Scientist: The target is the flagellar protein FlgN from Gammaproteobacteria: MNIIELEQHLILQQQQSQQLIALLEQENHALIEREPEKIQALAESKQQLLIAINDCDQKIKLLLAPDLTLPAELLELKTSIDNNIKLSQQKNEINGRAIDLSISSIERLQSSLIKKRAGNSMTYNQKGKTQGSSARGGYISA

The starting design is an 80-residue minibinder: SKERVIELMLELVEMVAEGEEDDEELEEMIEEIEEEGEGNENVATFLKKARKYLKKKPKSSKWQRRAAAVILLFSVEELL

Modelled complex:
């Protein structure tokens, strides 16, 4: 068993999980402050970091034998990683809810615009009922 | 009319957020918005962002798609 290689991967994953927490905090701030370029860049960075964490996790799993007893130092690293991942999941859920709230406002904005138009216009249909909205064109024919 | 183009823009944002439409539907909507919003710089900026998303769509994760929808929504809200 290569305990040195296991330690190296655990140290790396601790660093990666700390980076993920910081990234999610930046993402929350960008969502609140409505900073679109930051939101886009952070989403790209998050995907790459999650891939790297998964790759590292696979290597750790290969080095962990079922009957292996870990030294206390490595067990503390693993516990720290698990705590960081749990915290990151909570922060990602908060950011996901912020996105859901923004998207849910679309219906209210659509309704508000229909009322302001105050016309005899027959051009606007509900999204699911517009002619041609099924990719055949003619969104406006109704 | 300005209300008309904003309605179309919001519809596109919803289509992106749901992620079930194909590229042809998105392209047709983009073309309609471009025609309705001809000469409006804010609409042109919105369409630039929408076209950027469409180019990345085959490689985009679910989160990147939802982030793109929020980014587009922010652009619409600046016009309101």
């Amino acid at each position: 068993m290569n305990i040195i290689e296991l330690e190296q991967h655990l140290i790396l994953q601790q660093q990666q999980s700390q980076q993920l927490i910081a990234l999610l905090e930046q993402e929350n701030h960008a969502l609140i402050e409505r900073e679109p370029e930051k939101i886009q860049a952070l989403a790209e960075s998050k995907q790459q970091l999650l891939i790297a964490i998964n790759d590292c996790d696979q290597k750790i799993k290969l080095l962990l034998a079922p009957d292996l007893t870990l030294p206390a130092e490595l067990l503390e690293l693993k516990t720290s990683i698990d705590n960081n991942i749990k915290l990151s999941q909570q922060k990602n859920e908060i950011n996901g809810r912020a996105i859901d709230l923004s998207i849910s406002s679309i219906e209210r904005l659509q309704s508000s615009l229909i009322k302001k138009r105050a016309g005899n216009s027959m051009t606007y249909n509900q999204k699911g009922k517009t002619q041609g909205s099924s990719a055949r064109g003619g969104y406006i024919s109704a | 009319s300005k209300e008309r183009v904003i309605e179309l823009m919001l519809e596109l944002v919803e289509m992106v957020a749901e992620g079930e439409e194909d590229d042809e539907e998105l392209e047709e909507m983009i073309e309609e918005i471009e025609e309705e919003g001809e000469g409006n710089e804010n609409v042109a900026t919105f369409l630039k962002k929408a076209r950027k998303y469409l180019k990345k769509k085959p490689k985009s994760s679910k989160w990147q798609r939802r982030a793109a929808a929020v980014i587009l929504l922010f652009s619409v809200e600046e016009l309101l």

Where do they meet?

Colleague: The site is mostly helical and spans two stretches of the target, roughly E27 to K46 and N92 to R117. Binder helix 4 lies against both, while helix 1 follows the second from I103 onward. All the structures and outcomes we discuss are computed, and none is measured.

Scientist: What happens with I71R?

Colleague: Predicted binding is sharply reduced. In binder helix 4, I71 rests against target P36, I39 and Q40. Arginine keeps P36 and Q40 and forms a salt bridge with target E37, but it loses I39 and the pose shifts. A long, charged side chain seems a poor substitute for compact hydrophobic packing here.

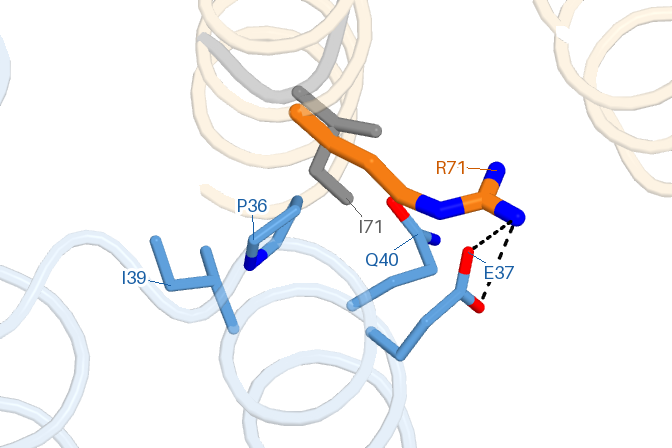
Binder edit I71R beside target P36, E37, I39 and Q40, with the old side chain gray, the new one orange and the target's residues blue. The close-ups each come from a single predicted structure, whose polar contacts are dashed; the discussion ignores those that don't recur across predictions.

Scientist: And L10M+S61T?

Colleague: The pair is predicted to be strongly deleterious. L10, in binder helix 1, packs against target I106, L109 and Q110, whereas methionine meets I106 and E107. At loop position 61, threonine firms up a faint contact with target Q47. The pose moves, binder I6 and E7 leave target L113, and E7 loses its salt bridge to target R117. Helix 1 may be unseated, though neither edit can be blamed individually.

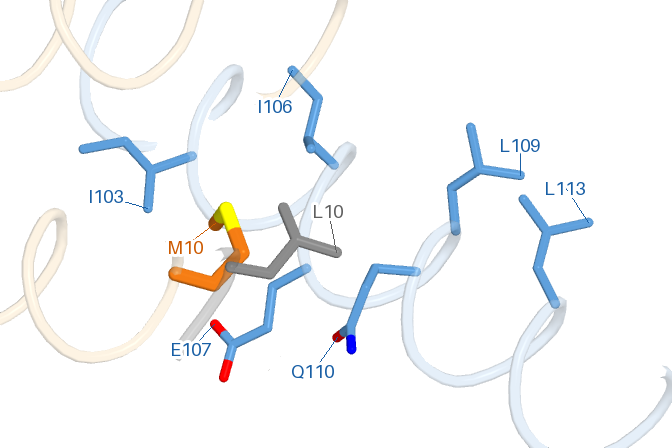
Binder edit L10M with target I103, I106, E107, L109, Q110 and L113.

Scientist: How does I6F fare?

Colleague: Predicted binding is reduced. Both side chains at this helix 1 position pack against target L113, so the larger ring finds no new partner. Elsewhere, binder E77 gains a hydrogen bond to target S105, and binder M29 leaves target Y139. The ring may fit less well, but the contacts offer no clear explanation.

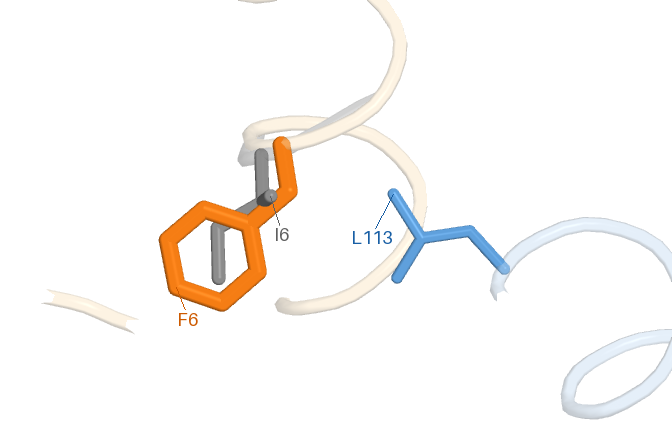
Binder edit I6F with target L113.

Scientist: What about L80I?

Colleague: It is predicted to be neutral. The binder's terminal residue lies against target L109 as either leucine or isoleucine, which have similar size and hydrophobicity. Binder M29 loses target Y139 here too, so that contact appears dispensable.

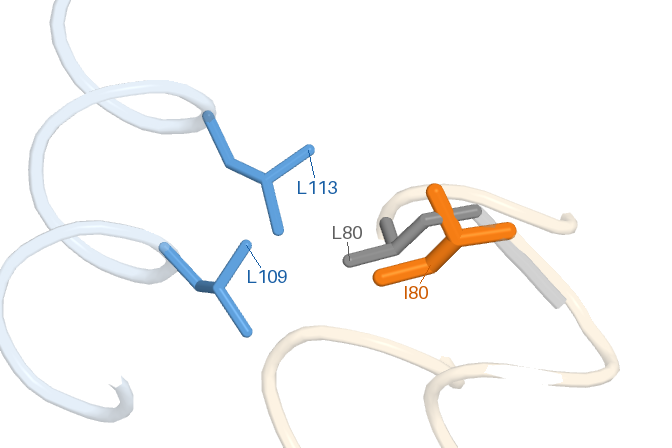
Binder edit L80I with target L109 and L113.

Scientist: What does K59A+I71L do?

Colleague: It greatly reduces predicted binding. In binder helix 3, K59 only grazes target Q47, and alanine makes a backbone hydrogen bond to it. Binder K49 also gains a salt bridge with target E37. Leucine at 71 keeps target P36 and Q40 but misses I39, just as arginine does. That suggests isoleucine's branching matters, although K59A could contribute to the loss.

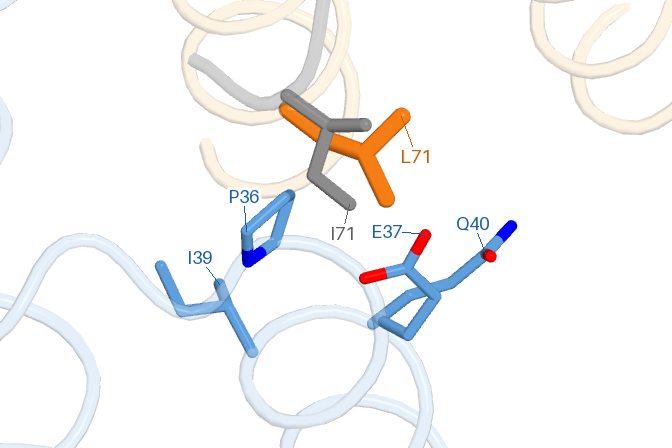
Binder edit I71L with target P36, E37, I39 and Q40.

Scientist: How about V70A?

Colleague: This edit is predicted to be deleterious. V70, in binder helix 4, packs against target I99, while the smaller alanine only brushes I99, S102 and I103. The pose shifts, bringing binder R66 and A69 onto target I103, and binder W63 loses its packing with target N92 and its hydrogen bond to target E27. In this design, valine's bulk may help hold the helix in place.

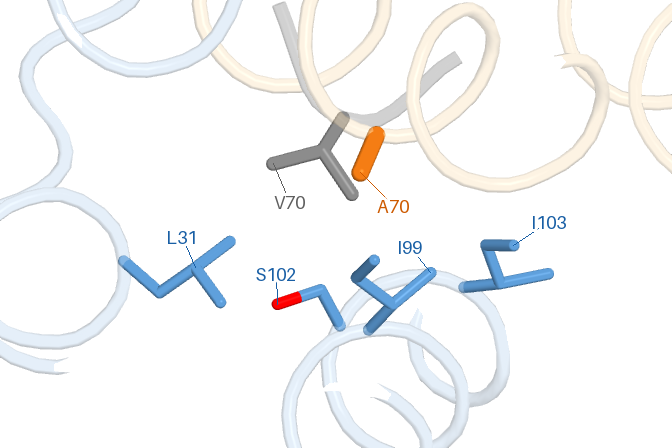
Binder edit V70A with target L31, I99, S102 and I103.

Scientist: And E25D?

Colleague: Predicted binding is essentially unchanged. Neither acid at this position in binder helix 2 has a lasting contact with the target. The pose shifts and binder S61 settles against target Q47, with no apparent benefit. The starting sequence remains the working design.

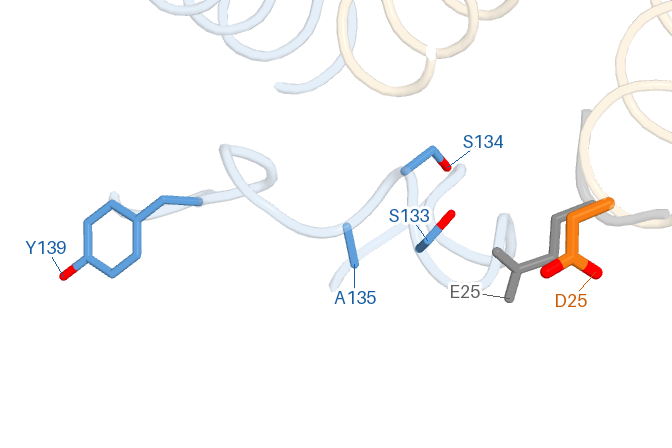
Binder edit E25D with target S133, S134, A135 and Y139.

Scientist: What comes of E14K+A68M?

Colleague: Predicted binding is improved, and the pair enters the working design. In binder helix 1, E14 packs against target I106 and hydrogen-bonds to Q110. Lysine gives up both for a salt bridge with target E107. In helix 4, A68 has no steady partner, while methionine lightly touches target Q40. Binder R66 also picks up target I103. Placing a positive charge near an acid is a plausible source of the gain, but the two edits are not separated.

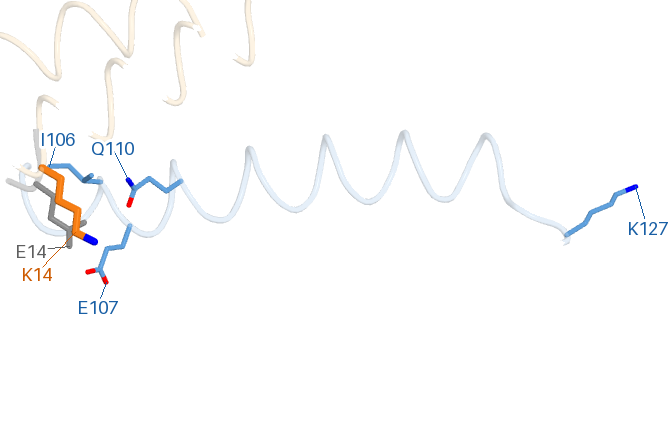
Binder edit E14K with target I106, E107, Q110 and K127.

Scientist: On that working design, what does R66Q do?

Colleague: It is predicted to be deleterious. R66, in binder helix 4, lies along target I99 and I103 and forms a salt bridge with D100. Glutamine, shorter and uncharged, barely reaches I99. Binder W63 also loses target E27, and binder K56 loses target E44. Arginine probably suits this spot because its stem covers hydrophobic surface while its tip pairs with the acid.

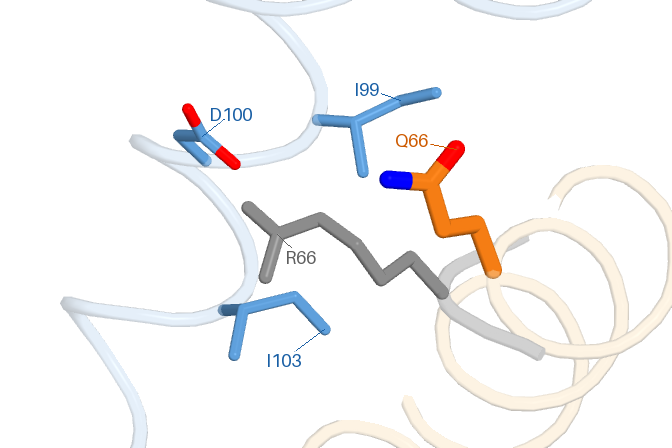
Binder edit R66Q with target I99, D100 and I103.

Scientist: And A67Q?

Colleague: This one is predicted to be beneficial, so it joins the working design. A67, in binder helix 4, makes only glancing contact with target I39 and A43. Glutamine packs against target I39 and I99 and hydrogen-bonds to E27, which binder W63 releases. It seems to fill spare room between the two target stretches while offering the acid a polar partner. Binder K52 replaces K56 in a salt bridge with target E44, binder K49 pairs with target E37, and binder K14 packs against target E107.

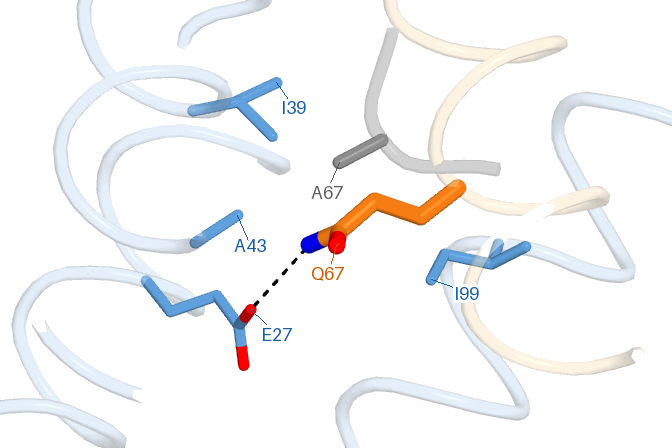
Binder edit A67Q with target E27, I39, A43 and I99.

Scientist: What about T45K+V70A?

Colleague: Together they leave predicted binding about unchanged. In binder helix 3, T45 skims target E37, and lysine finds no stable partner. V70 now packs against target I99, S102 and I103. Alanine retains only I99, while binder A69 gains target I103. Since V70A is deleterious in the starting design, its cost seems to depend on context. Perhaps Q67 now steadies the helix, but the other added edits could matter too.

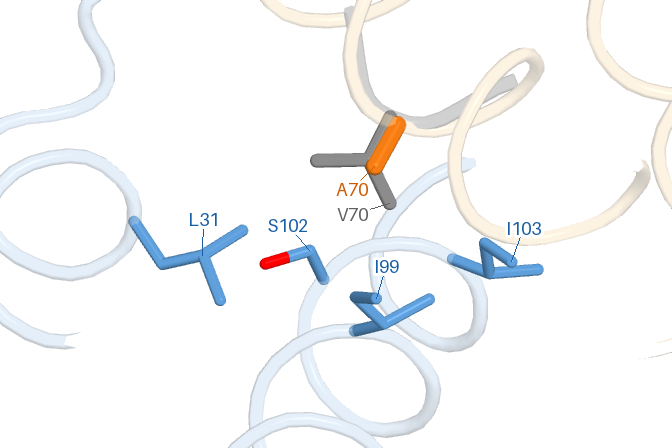
Binder edit V70A with target L31, I99, S102 and I103.

Scientist: How does E25W turn out?

Colleague: It is predicted to be neutral. The binder's glutamate has no regular partner, and tryptophan only grazes target R136, outside the main site. A large ring presumably adds little without a surface to settle into.

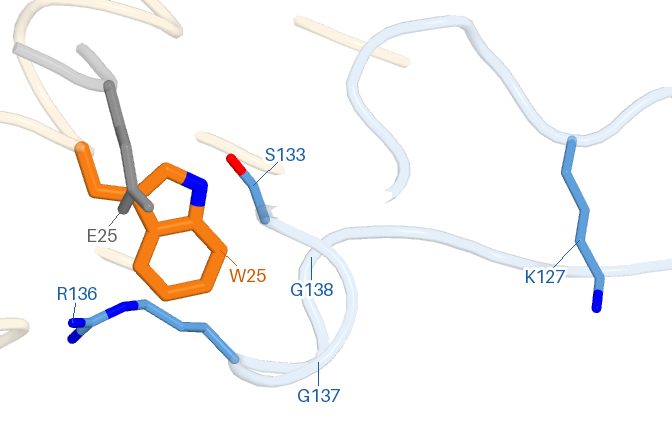
Binder edit E25W with target K127, S133, R136, G137 and G138.

Scientist: And E78A?

Colleague: Predicted binding stays much the same. E78, near the end of binder helix 4, rests on target P36, and alanine drops that contact. It appears to contribute little, perhaps because binder I71 and F74 also cover that proline.

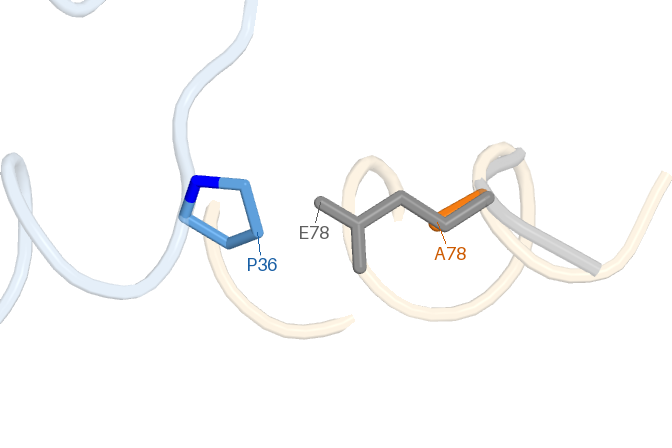
Binder edit E78A with target P36.

Scientist: What is the result of E3D+T45K?

Colleague: The combination is predicted to be neutral. At the start of binder helix 1, aspartate lies against target R117 just as glutamate does, keeping the same charge on a shorter side chain. Position 45 again loses its faint touch on target E37, while binder K49 gains packing with target Q40. A lysine near an acid does not necessarily form a salt bridge.

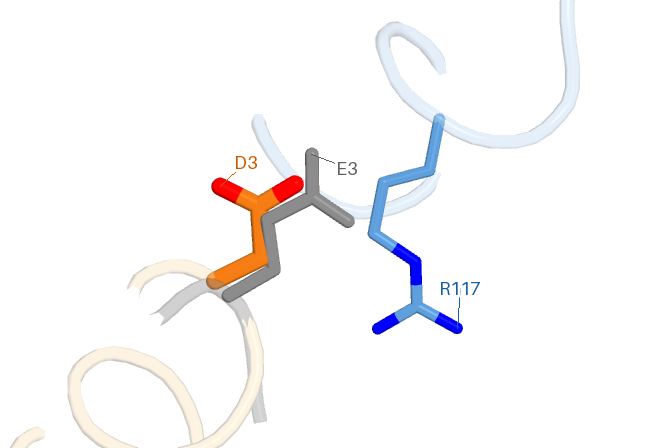
Binder edit E3D with target R117.

Scientist: And E3D+K49F?

Colleague: Predicted binding is about level with the working design. Binder D3 again keeps target R117. In helix 3, phenylalanine trades K49's salt bridge with target E37 for packing against P36, E37 and Q40. Binder K48 takes over the bridge, and binder S75 meets target P36. These replacements may offset what is lost.

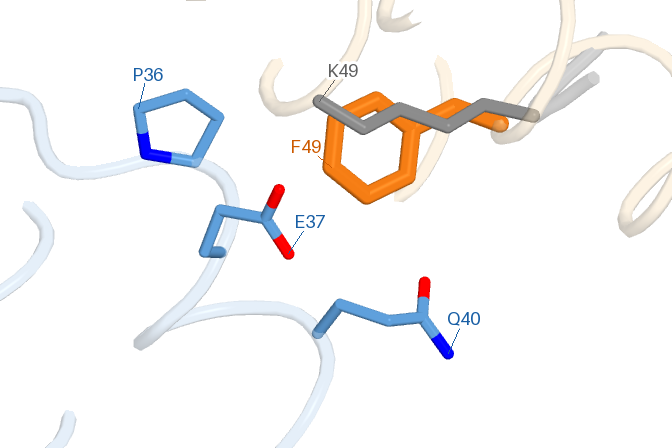
Binder edit K49F with target P36, E37 and Q40.

Scientist: What happens with K52R+L80V?

Colleague: The predicted effect is neutral. In binder helix 3, K52 forms a salt bridge with target E44, whereas arginine merely brushes target Q40. The shorter valine at the binder's end no longer holds target L109. Binder K14 also loses its packing against target E107. These contacts seem to carry little weight, at least when lost together.

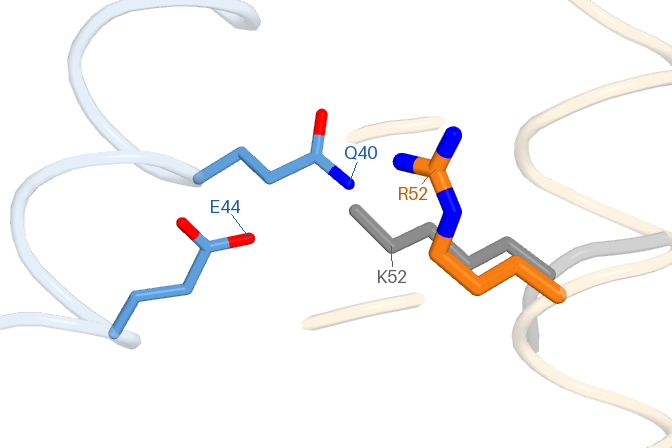
Binder edit K52R with target Q40 and E44.

Scientist: How about E25A?

Colleague: Predicted binding is effectively unchanged. Alanine, like glutamate, makes no steady target contact. With aspartate and tryptophan also neutral, binder position 25 looks indifferent to both size and charge.

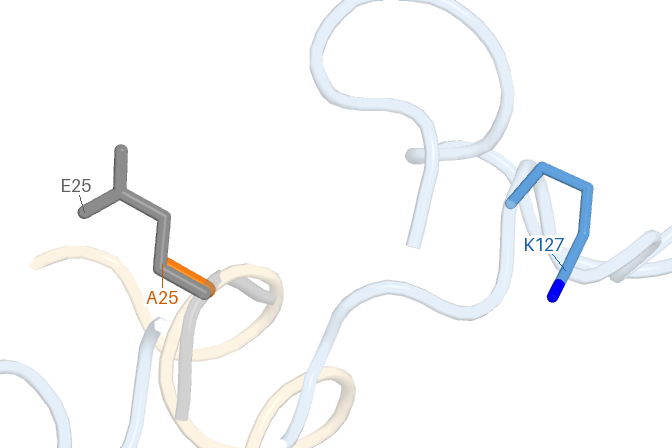
Binder edit E25A with target K127.

Scientist: Which design comes out best overall?

Colleague: The one carrying E14K+A67Q+A68M. Its predicted binding is greatly improved over the start, and its interface is modelled with confidence. The sequence is: SKERVIELMLELVKMVAEGEEDDEELEEMIEEIEEEGEGNENVATFLKKARKYLKKKPKSSKWQRRQMAVILLFSVEELL

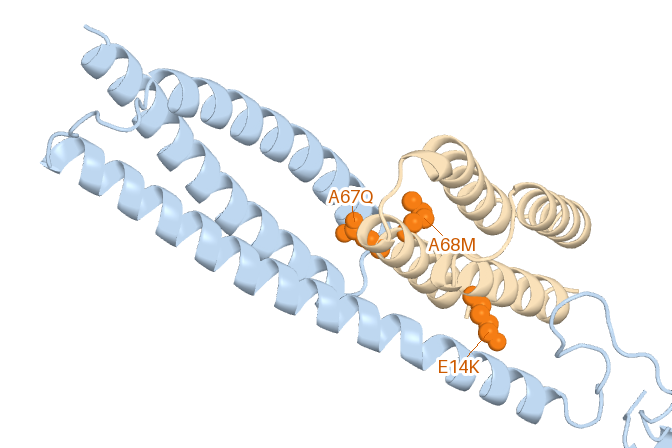
The whole final complex, with the target pale blue, the binder pale orange and the side chains that differ from the start as orange spheres.

Scientist: So what does this target want from a binder?

Colleague: The predictions favor a closely fitted helix 4. That means isoleucine at binder position 71 against target P36, I39 and Q40, arginine at 66 across target I103 to D100, and glutamine at 67 packing between target I39 and I99 while bonding to E27. Valine is the safer choice at 70, though alanine is tolerated in one context. Binder W63, L73 and F74 add hydrophobic packing and E77 pairs with target R34, but no step tests them.

On helix 1, the predictions favor lysine at 14 facing target E107, with the caveat that its gain comes together with M68. They also support keeping leucine at 10 against target L109 and Q110, again on evidence from a paired edit. Binder positions 3, 25, 45, 49, 52, 78 and 80 accept the substitutions tried without predicted gain.

The predictions argue against phenylalanine at 6, giving up the reach and charge of R66, and replacements at 71 that lose target I39, even when they bring a new salt bridge.